# Interface changes in an antibody against a Methylobacterium DUF6894 protein

The target is a DUF6894 domain-containing protein from Methylobacterium.

Target sequence: MASNFYFDLRGSRTVIIDQEGIVAKDLNEAIVEALAALREMRASGELDEFGDGWKLAIRDDKGVVQKAFSIW

Starting antibody Fv, with heavy (HC) and light (LC) chains each numbered sequentially: VH: QVQLVQSGAEVKKPGSSVKVSCKASGGSFLGYAMHWVRQAPGQGLEYLGYIFPRFNYTNYNEKFKGRVTITADKSTSTAYMELSSLRSEDTAVYYCARDTFEPDGTLSEYWGQGTMVTVSS VL: DVVMTQSPLSLPVTLGQPASISCRSSQSLLSRNGDNSLYWFQQRPGQSPRRLIYKASNRDSGVPDRFSGSGSGTDFTLKISRVEAEDVGVYYCMQRVQSPITFGQGTKLEIK

Folding the sequences together gives this model.
């Protein structure tokens, strides 16, 4: 069953909360989508303004962070 | 082929708001940021901000903070830029732009045709 | 804000001759993964801008190989090996190492 996943950008003192989310079949699909986006954002330069320690966190519809990736 | 089609020209009075749309076709709407840039007549480029639809993440130029709002509608593949409390110096052509990865792995950038916003008495 | 300074601001060039545009930033544009976050754009008369170069030296898809970018840190150059009539327009450098994204003032290339 598809469910909502939220992609928060988390720094050491700052959290950018995703209020909209995306619909994915499961966590694996959400992870695949998040990693593809990170790869493309690195290549296009969209992550250049973010420092070390920033992470992309996948949060489920119960508010639980299921996975987090360093954006670098 | 990726296309970005913007809404038509607008004439506005000082103090009002404008909302410019940018419809994307072709390519992935969710996978890339949509950037907004403006250019006053005879002047250079000035950056407003972006939205990354997949992550619902926005970043605004501090100069426009409090006056600019950038949103996206994933169901129609359309991004919006709204600028409030308009002044005569906001008269400009407003552009949307985005990157895409081509199937061959190369990076391409696409721009909308521009939307002239005129703020006058 | 990172200040981007271009020179020259006006560049008349004879057809078939090379052209060179300089861009200097007020701070290093080197990102954490070793890339220079410096981009070059072309705006032909009456058209939307078009990115030519990303990450200082990489040509965008469909950009002719007569365009090349070089430089590192704070000092960058766009070169056109043989200027063609279609190259007339304004050229901008841009950085995105630090928010907000900022552009240089522009260099107007004209055929003399």
């Amino acid at each position: 069953m598809a469910s909502n996943f939220y992609f928060d950008l988390r720094g050491s003192r700052t959290v950018i909360i995703d209020q909209e989310g995306i619909v994915a079949k499961d966590l694996n699909e959400a992870i695949v989508e998040a990693l593809a986006a990170l790869r493309e954002m690195r290549a296009s330069g969209e992550l250049d303004e973010f420092g070390d320690g920033w992470k992309l966190a996948i949060r489920d519809d119960k508010g639980v962070v299921q996975k987090a990736f360093s954006i670098w | 082929q990726v296309q970005l089609v913007q809404s038509g020209a607008e004439v506005k009075k000082p103090g009002s708001s404008v909302k410019v749309s940018c419809k994307a076709s072709g390519g992935s709407f969710l996978g890339y940021a949509m950037h907004w840039v403006r250019q006053a007549p005879g002047q250079g480029l000035e950056y407003l901000g972006y939205i990354f639809p997949r992550f619902n993440y926005t970043n605004y130029n501090e100069k426009f903070k409090g006056r600019v709002t950038i949103t996206a509608d994933k169901s129609t593949s359309t991004a919006y830029m709204e600028l409030s409390s308009l002044r005569s110096e906001d008269t400009a052509v407003y552009y949307c732009a985005r990157d895409t990865f081509e199937p061959d792995g190369t990076l391409s950038e696409y721009w909308g045709q521009g939307t002239m916003v005129t703020v006058s008495s | 804000d990172v200040v981007m300074t271009q020179s020259p601001l006006s560049l008349p060039v004879t057809l078939g001759q090379p052209a060179s545009i300089s861009c200097r930033s007020s701070q290093s544009l080197l990102s954490r993964n070793g890339d220079n976050s410096l981009y070059w754009f072309q705006q032909r008369p009456g058209q939307s801008p078009r990115r030519l170069i990303y990450k200082a030296s990489n040509r965008d898809s469909g950009v002719p190989d007569r365009f090349s970018g070089s430089g590192s840190g704070t000092d960058f150059t766009l070169k056109i090996s043989r200027v063609e009539a279609e190259d007339v327009g304004v050229y901008y450098c841009m950085q995105r190492v630090q928010s907000p994204i900022t552009f240089g003032q522009g260099t107007k290339l004209e055929i003399k």

All structures and effects described here come from computation, not experiment.

## 1. HC Phe52→Ile/Leu107→Ser

HC Phe52, in CDR-H2, rests against target Met41 and Glu46, while HC Leu107, in CDR-H3, meets target Ser44. The variant shows a loss of predicted affinity, so the starting design remains the current lead. No reliable pose emerges. Both smaller side chains may sacrifice packing, but their effects cannot be separated.

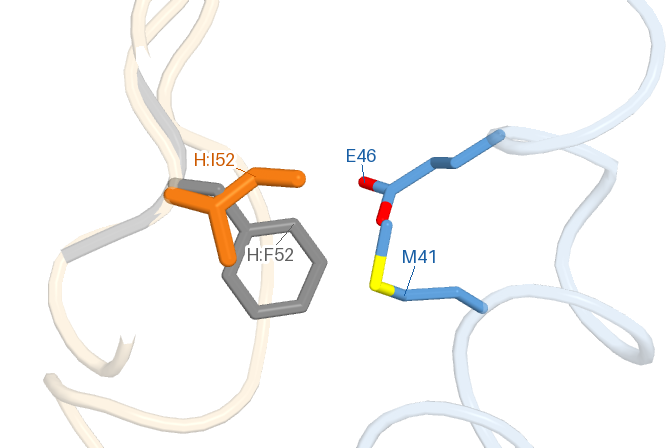
HC Phe52→Ile, with the old side chain in gray, the new in orange, and target Met41 and Glu46 in blue. Here and below, any dashes link polar atoms that lie close in one sampled model; the text counts only contacts that most of the models share.

## 2. LC Arg96→Tyr

In CDR-L3, LC Arg96 hydrogen-bonds to the backbone of target Ser44 and lies against Gly45. One would expect the tyrosine variant to bind far more weakly than the current lead. Its placement is uncertain, but a rigid ring probably cannot reproduce arginine's flexible reach to the backbone at this helix end.

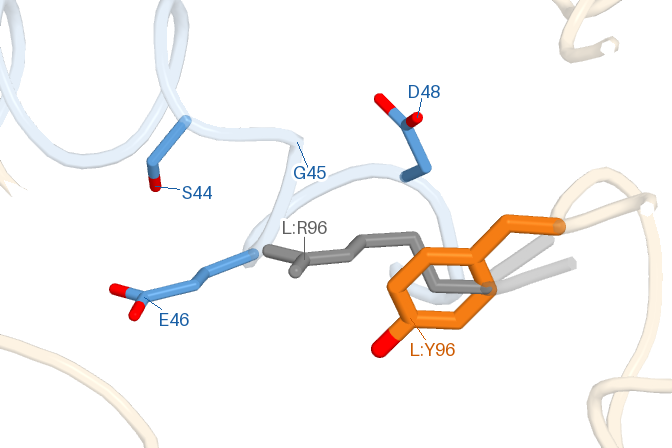
LC Arg96→Tyr beside target Ser44, Gly45, Glu46 and Asp48.

## 3. HC Phe55→Lys

HC Phe55, in CDR-H2, sits among target Phe7, Ala37, Met41 and Leu56. With lysine, predicted binding deteriorates. The complex cannot be modelled with confidence; a likely cause is the cost of bringing a charge into a hydrophobic patch.

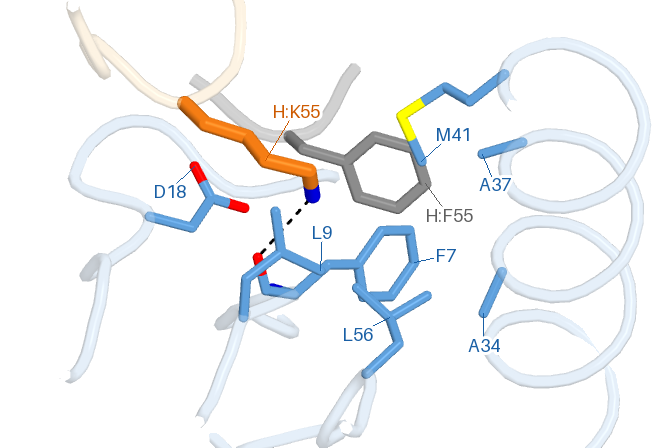
HC Phe55→Lys among target residues including Phe7, Ala37, Met41 and Leu56.

## 4. HC Ala33→Arg/Phe101→Tyr

HC Ala33, in CDR-H1, contacts target Glu46 and hydrogen-bonds to it through its own backbone. HC Phe101, in CDR-H3, covers target Glu40 and Ala43. Swapping in both residues is predicted to leave about as good a binder, and neither is kept.

HC Arg33 bonds to the backbone of target Glu46 and forms a salt bridge with Glu49, while HC Tyr101 retains the Glu40 contact. However, HC Asn59 loses its hydrogen bond to target Glu49, and HC Tyr57 leaves target Phe50, so gains and losses may cancel.

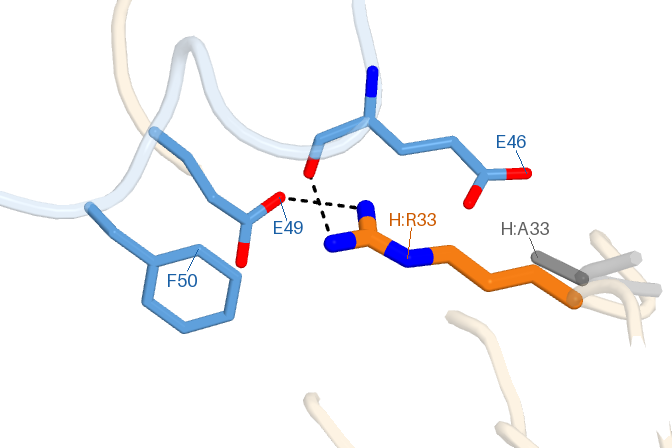
HC Ala33→Arg near target Glu46, Glu49 and Phe50, with the old binder laid onto the new pose.

## 5. HC Tyr32→Asp

HC Tyr32, in CDR-H1, leans on target Glu40 and hydrogen-bonds to it. Aspartate is evaluated here, and the resulting binder is modelled as roughly as tight as the current lead, which stays. HC Asp32 only grazes target Glu46, and the HC Asn59 and Tyr57 contacts lost in round 4 disappear again. These interactions seem dispensable here, although the contacts do not explain why.

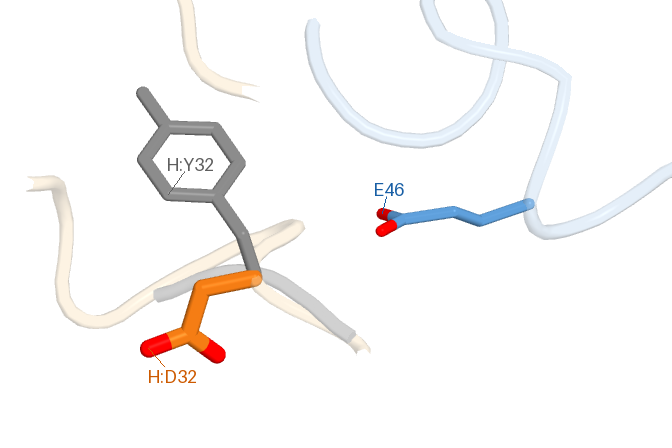
HC Tyr32→Asp near target Glu46, with the old binder superposed on the new pose.

## 6. LC Lys55→Thr

LC Lys55, in CDR-L2, forms a salt bridge with target Asp48 and a hydrogen bond to the Arg42 backbone. The change brings a loss in predicted affinity. No dependable structure results, but short, neutral threonine presumably supplies neither the reach nor the charge.

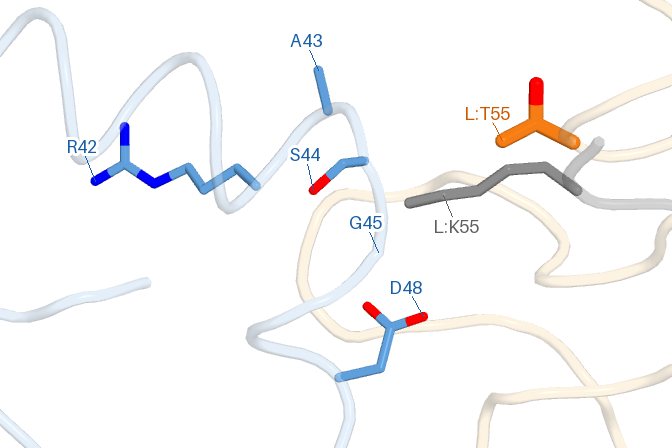
LC Lys55→Thr facing target Arg42 through Gly45 and Asp48.

## 7. HC Ala33→Tyr/LC Tyr39→His

HC Ala33 adjoins target Glu46, whereas LC Tyr39, in CDR-L1, only skims target Ser44, Gly45 and Asp48. This variant would be expected to bind more weakly than the current lead. Its pose is unresolved. Since arginine is tolerated at HC 33 in round 4, size alone is an unlikely cause; either the rigid ring or the LC change could be responsible.

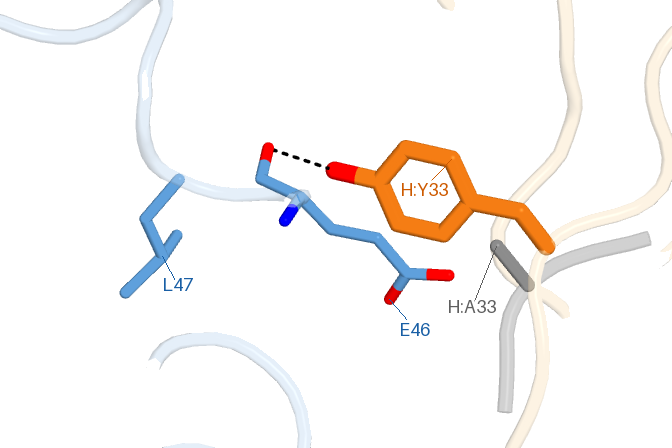
HC Ala33→Tyr beside target Glu46 and Leu47.

## 8. LC Val97→Asn

LC Val97, in CDR-L3, makes glancing contact with target Asp48 and Glu49. Computed binding holds about steady, and the current lead stands. LC Asn97 merely brushes Asp48, while HC Tyr57 gains a hydrogen bond to Glu49. The position appears too peripheral to matter much.

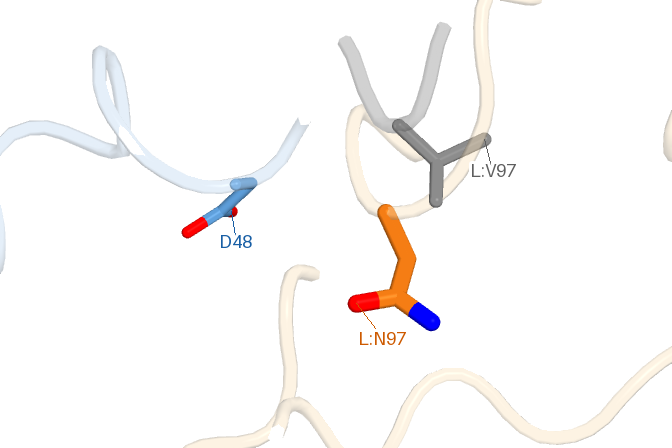
LC Val97→Asn near target Asp48.

## 9. HC Phe101→Lys

HC Phe101 lies over the target helix at Glu40 and Ala43. Introducing lysine is predicted to leave a comparable binder, and the change is not retained. HC Lys101 forms a salt bridge with Glu40 but gives up Ala43, apparently an even exchange.

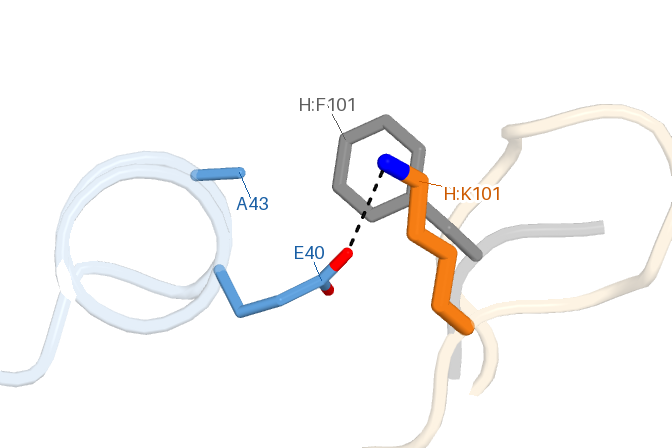
HC Phe101→Lys beside target Glu40 and Ala43.

## 10. HC Asn59→Tyr

HC Asn59, in CDR-H2, hydrogen-bonds to target Glu49. With tyrosine, the result is a looser predicted binder than the current lead. No trustworthy pose is available. Because rounds 4 and 5 lose this bond without evident penalty, crowding by the ring is the likelier explanation.

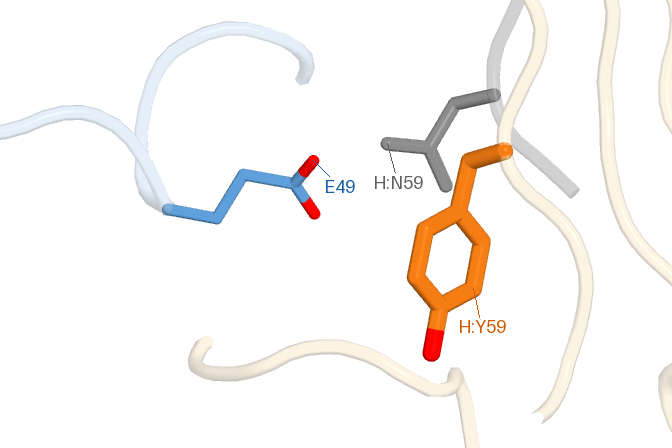
HC Asn59→Tyr next to target Glu49.

## 11. LC Lys55→Arg

LC Lys55 links target Asp48 and the Arg42 backbone. The arginine variant gives approximate parity in predicted affinity, so lysine stays. Arginine preserves both interactions, and HC Tyr57 adds a hydrogen bond to target Glu49. Together with round 6, this suggests that the site needs a long, positive side chain.

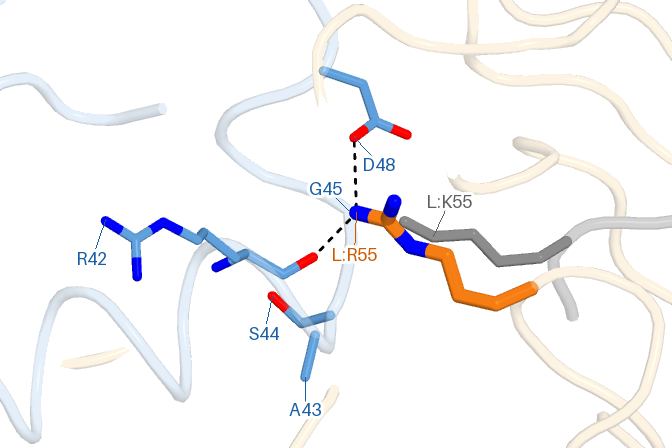
LC Lys55→Arg facing target Arg42 through Gly45 and Asp48.

## 12. HC Phe52→Trp

HC Phe52 contacts target Met41 and Glu46. One would expect the tryptophan variant to bind far more tightly, and it becomes the current lead.

HC Trp52 keeps both partners and also reaches Leu9 on a target strand. The larger ring probably fills the hydrophobic space between strand and helix more completely, which fits the loss seen with the isoleucine-containing pair in round 1. This apparently outweighs the packing lost between HC Ala33 and target Glu46, and between HC Tyr57 and target Phe50.

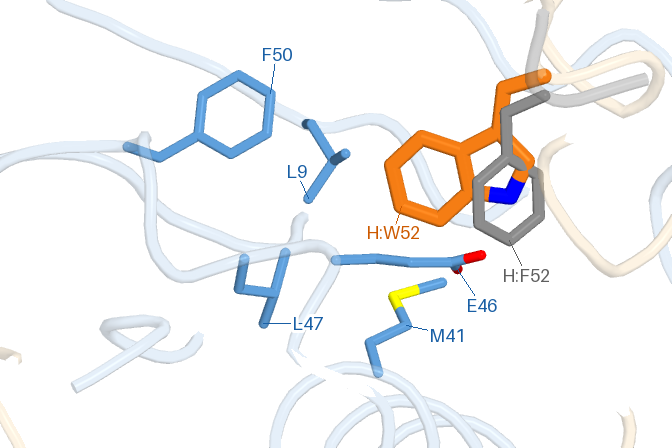
HC Phe52→Trp with target Leu9, Met41, Glu46, Leu47 and Phe50, the old binder overlaid on the new pose.

## 13. HC Arg54→Glu/LC Arg32→Lys

In the current lead, HC Arg54 of CDR-H2 forms a salt bridge with target Asp18 and a backbone-to-backbone hydrogen bond with Gln19. LC Arg32, in CDR-L1, pairs with target Asp52 and lies against Gly51 and Trp72. Predicted binding deteriorates sharply, and both changes are dropped. The pose is uncertain. Repulsion between the new glutamate and target Asp18 is plausible, although neither change is tested alone.

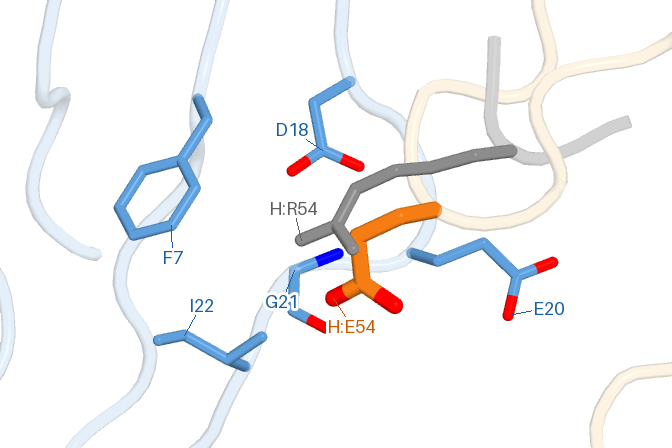
HC Arg54→Glu near target Phe7, Asp18, Glu20, Gly21 and Ile22.

## 14. LC Arg32→Gly

LC Arg32 still engages target Gly51, Asp52 and Trp72. Swapping in glycine is predicted to leave a stronger binder, which becomes the current lead.

The salt bridge vanishes, and LC Gly32 scarcely reaches Trp72. Elsewhere, HC Asp99 settles against target Ser44, and LC Arg96 leaves target Glu46. These contacts do not readily explain the gain; glycine may let the loop sit more comfortably.

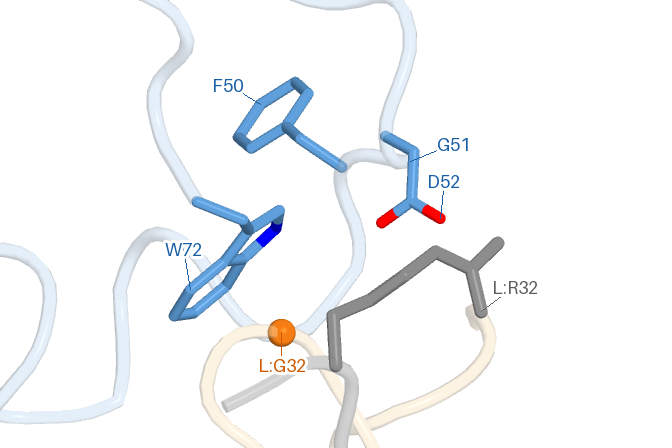
LC Arg32→Gly beside target Phe50, Gly51, Asp52 and Trp72.

## 15. HC Gly31→Lys/LC Ser31→Leu

HC Gly31, in CDR-H1, lies just within reach of target Glu46, and LC Ser31, in CDR-L1, touches target Trp72. Evaluated together, the changes yield a tighter predicted binder than the current lead, and both carry forward.

HC Lys31 forms a salt bridge with target Glu40, LC Leu31 spans target Asp48 and Trp72, and LC Arg96 gains a backbone-to-backbone hydrogen bond with target Glu49. Charge pairing and broader packing may both contribute, in unknown proportions.

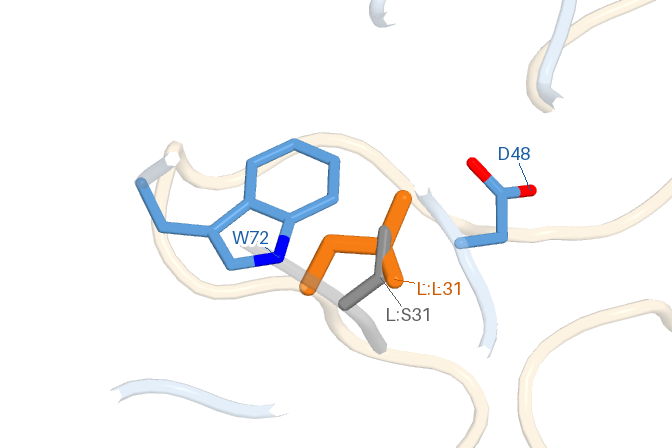
LC Ser31→Leu with target Asp48 and Trp72.

## 16. HC Leu30→Ser/Phe101→Asp

HC Leu30, in CDR-H1, rests on target Glu20, and HC Phe101 on target Glu40 and Ala43. The variant shows a gain in predicted affinity and becomes the current lead.

HC Ser30 hydrogen-bonds to Glu20, and HC Tyr32 gains contact with target Ser44, but HC Asp101 places a like charge near Glu40. A hydroxyl plausibly suits Glu20 better than leucine does and may offset that repulsion, though neither change can be credited separately.

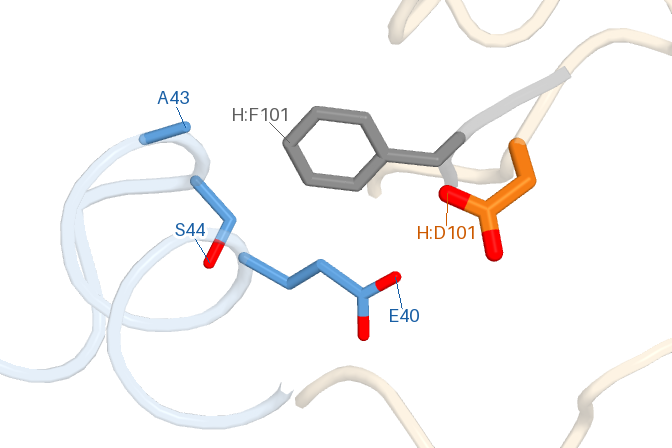
HC Phe101→Asp near target Glu40, Ala43 and Ser44.

## The resulting design and what the target favors

The best design combines HC Leu30→Ser/Gly31→Lys/Phe52→Trp/Phe101→Asp with LC Ser31→Leu/Arg32→Gly. Its interface is modelled with confidence, and its predicted binding is far better than that of the starting design.

Final sequence: VH: QVQLVQSGAEVKKPGSSVKVSCKASGGSFSKYAMHWVRQAPGQGLEYLGYIWPRFNYTNYNEKFKGRVTITADKSTSTAYMELSSLRSEDTAVYYCARDTDEPDGTLSEYWGQGTMVTVSS VL: DVVMTQSPLSLPVTLGQPASISCRSSQSLLLGNGDNSLYWFQQRPGQSPRRLIYKASNRDSGVPDRFSGSGSGTDFTLKISRVEAEDVGVYYCMQRVQSPITFGQGTKLEIK

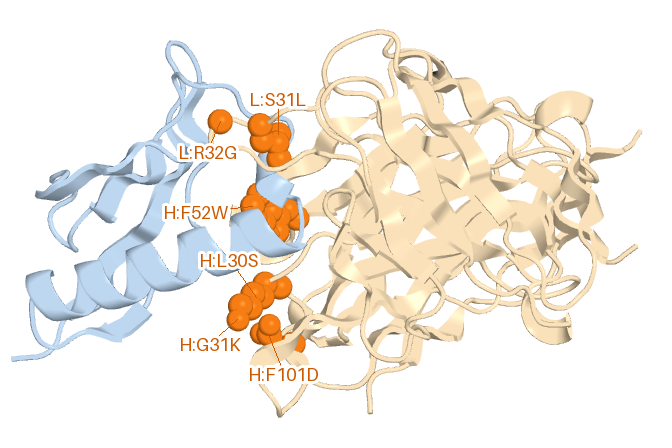
The final complex, with the target in pale blue, the binder in pale orange and the changed side chains as orange spheres.

The predictions favor an aromatic center over target Leu9 and Met41: tryptophan at HC 52, the clearest single improvement, alongside phenylalanine at HC 55. Around it, they favor long, positive side chains, with lysine or arginine at LC 55 for target Asp48 and arginine at LC 96 for the target backbone at Ser44 and Gly45. Paired changes give less direct support to HC Arg54, Lys31 and Ser30, which meet target Asp18, Glu40 and Glu20 respectively, and to LC Leu31 against target Trp72.

Salt bridges are not always rewarded: glycine outperforms arginine at LC 32, and HC 101 tolerates varied chemistry. The predictions argue against lysine at HC 55, a short neutral residue at LC 55, tyrosine at LC 96 or HC 59, and probably an acid at HC 54.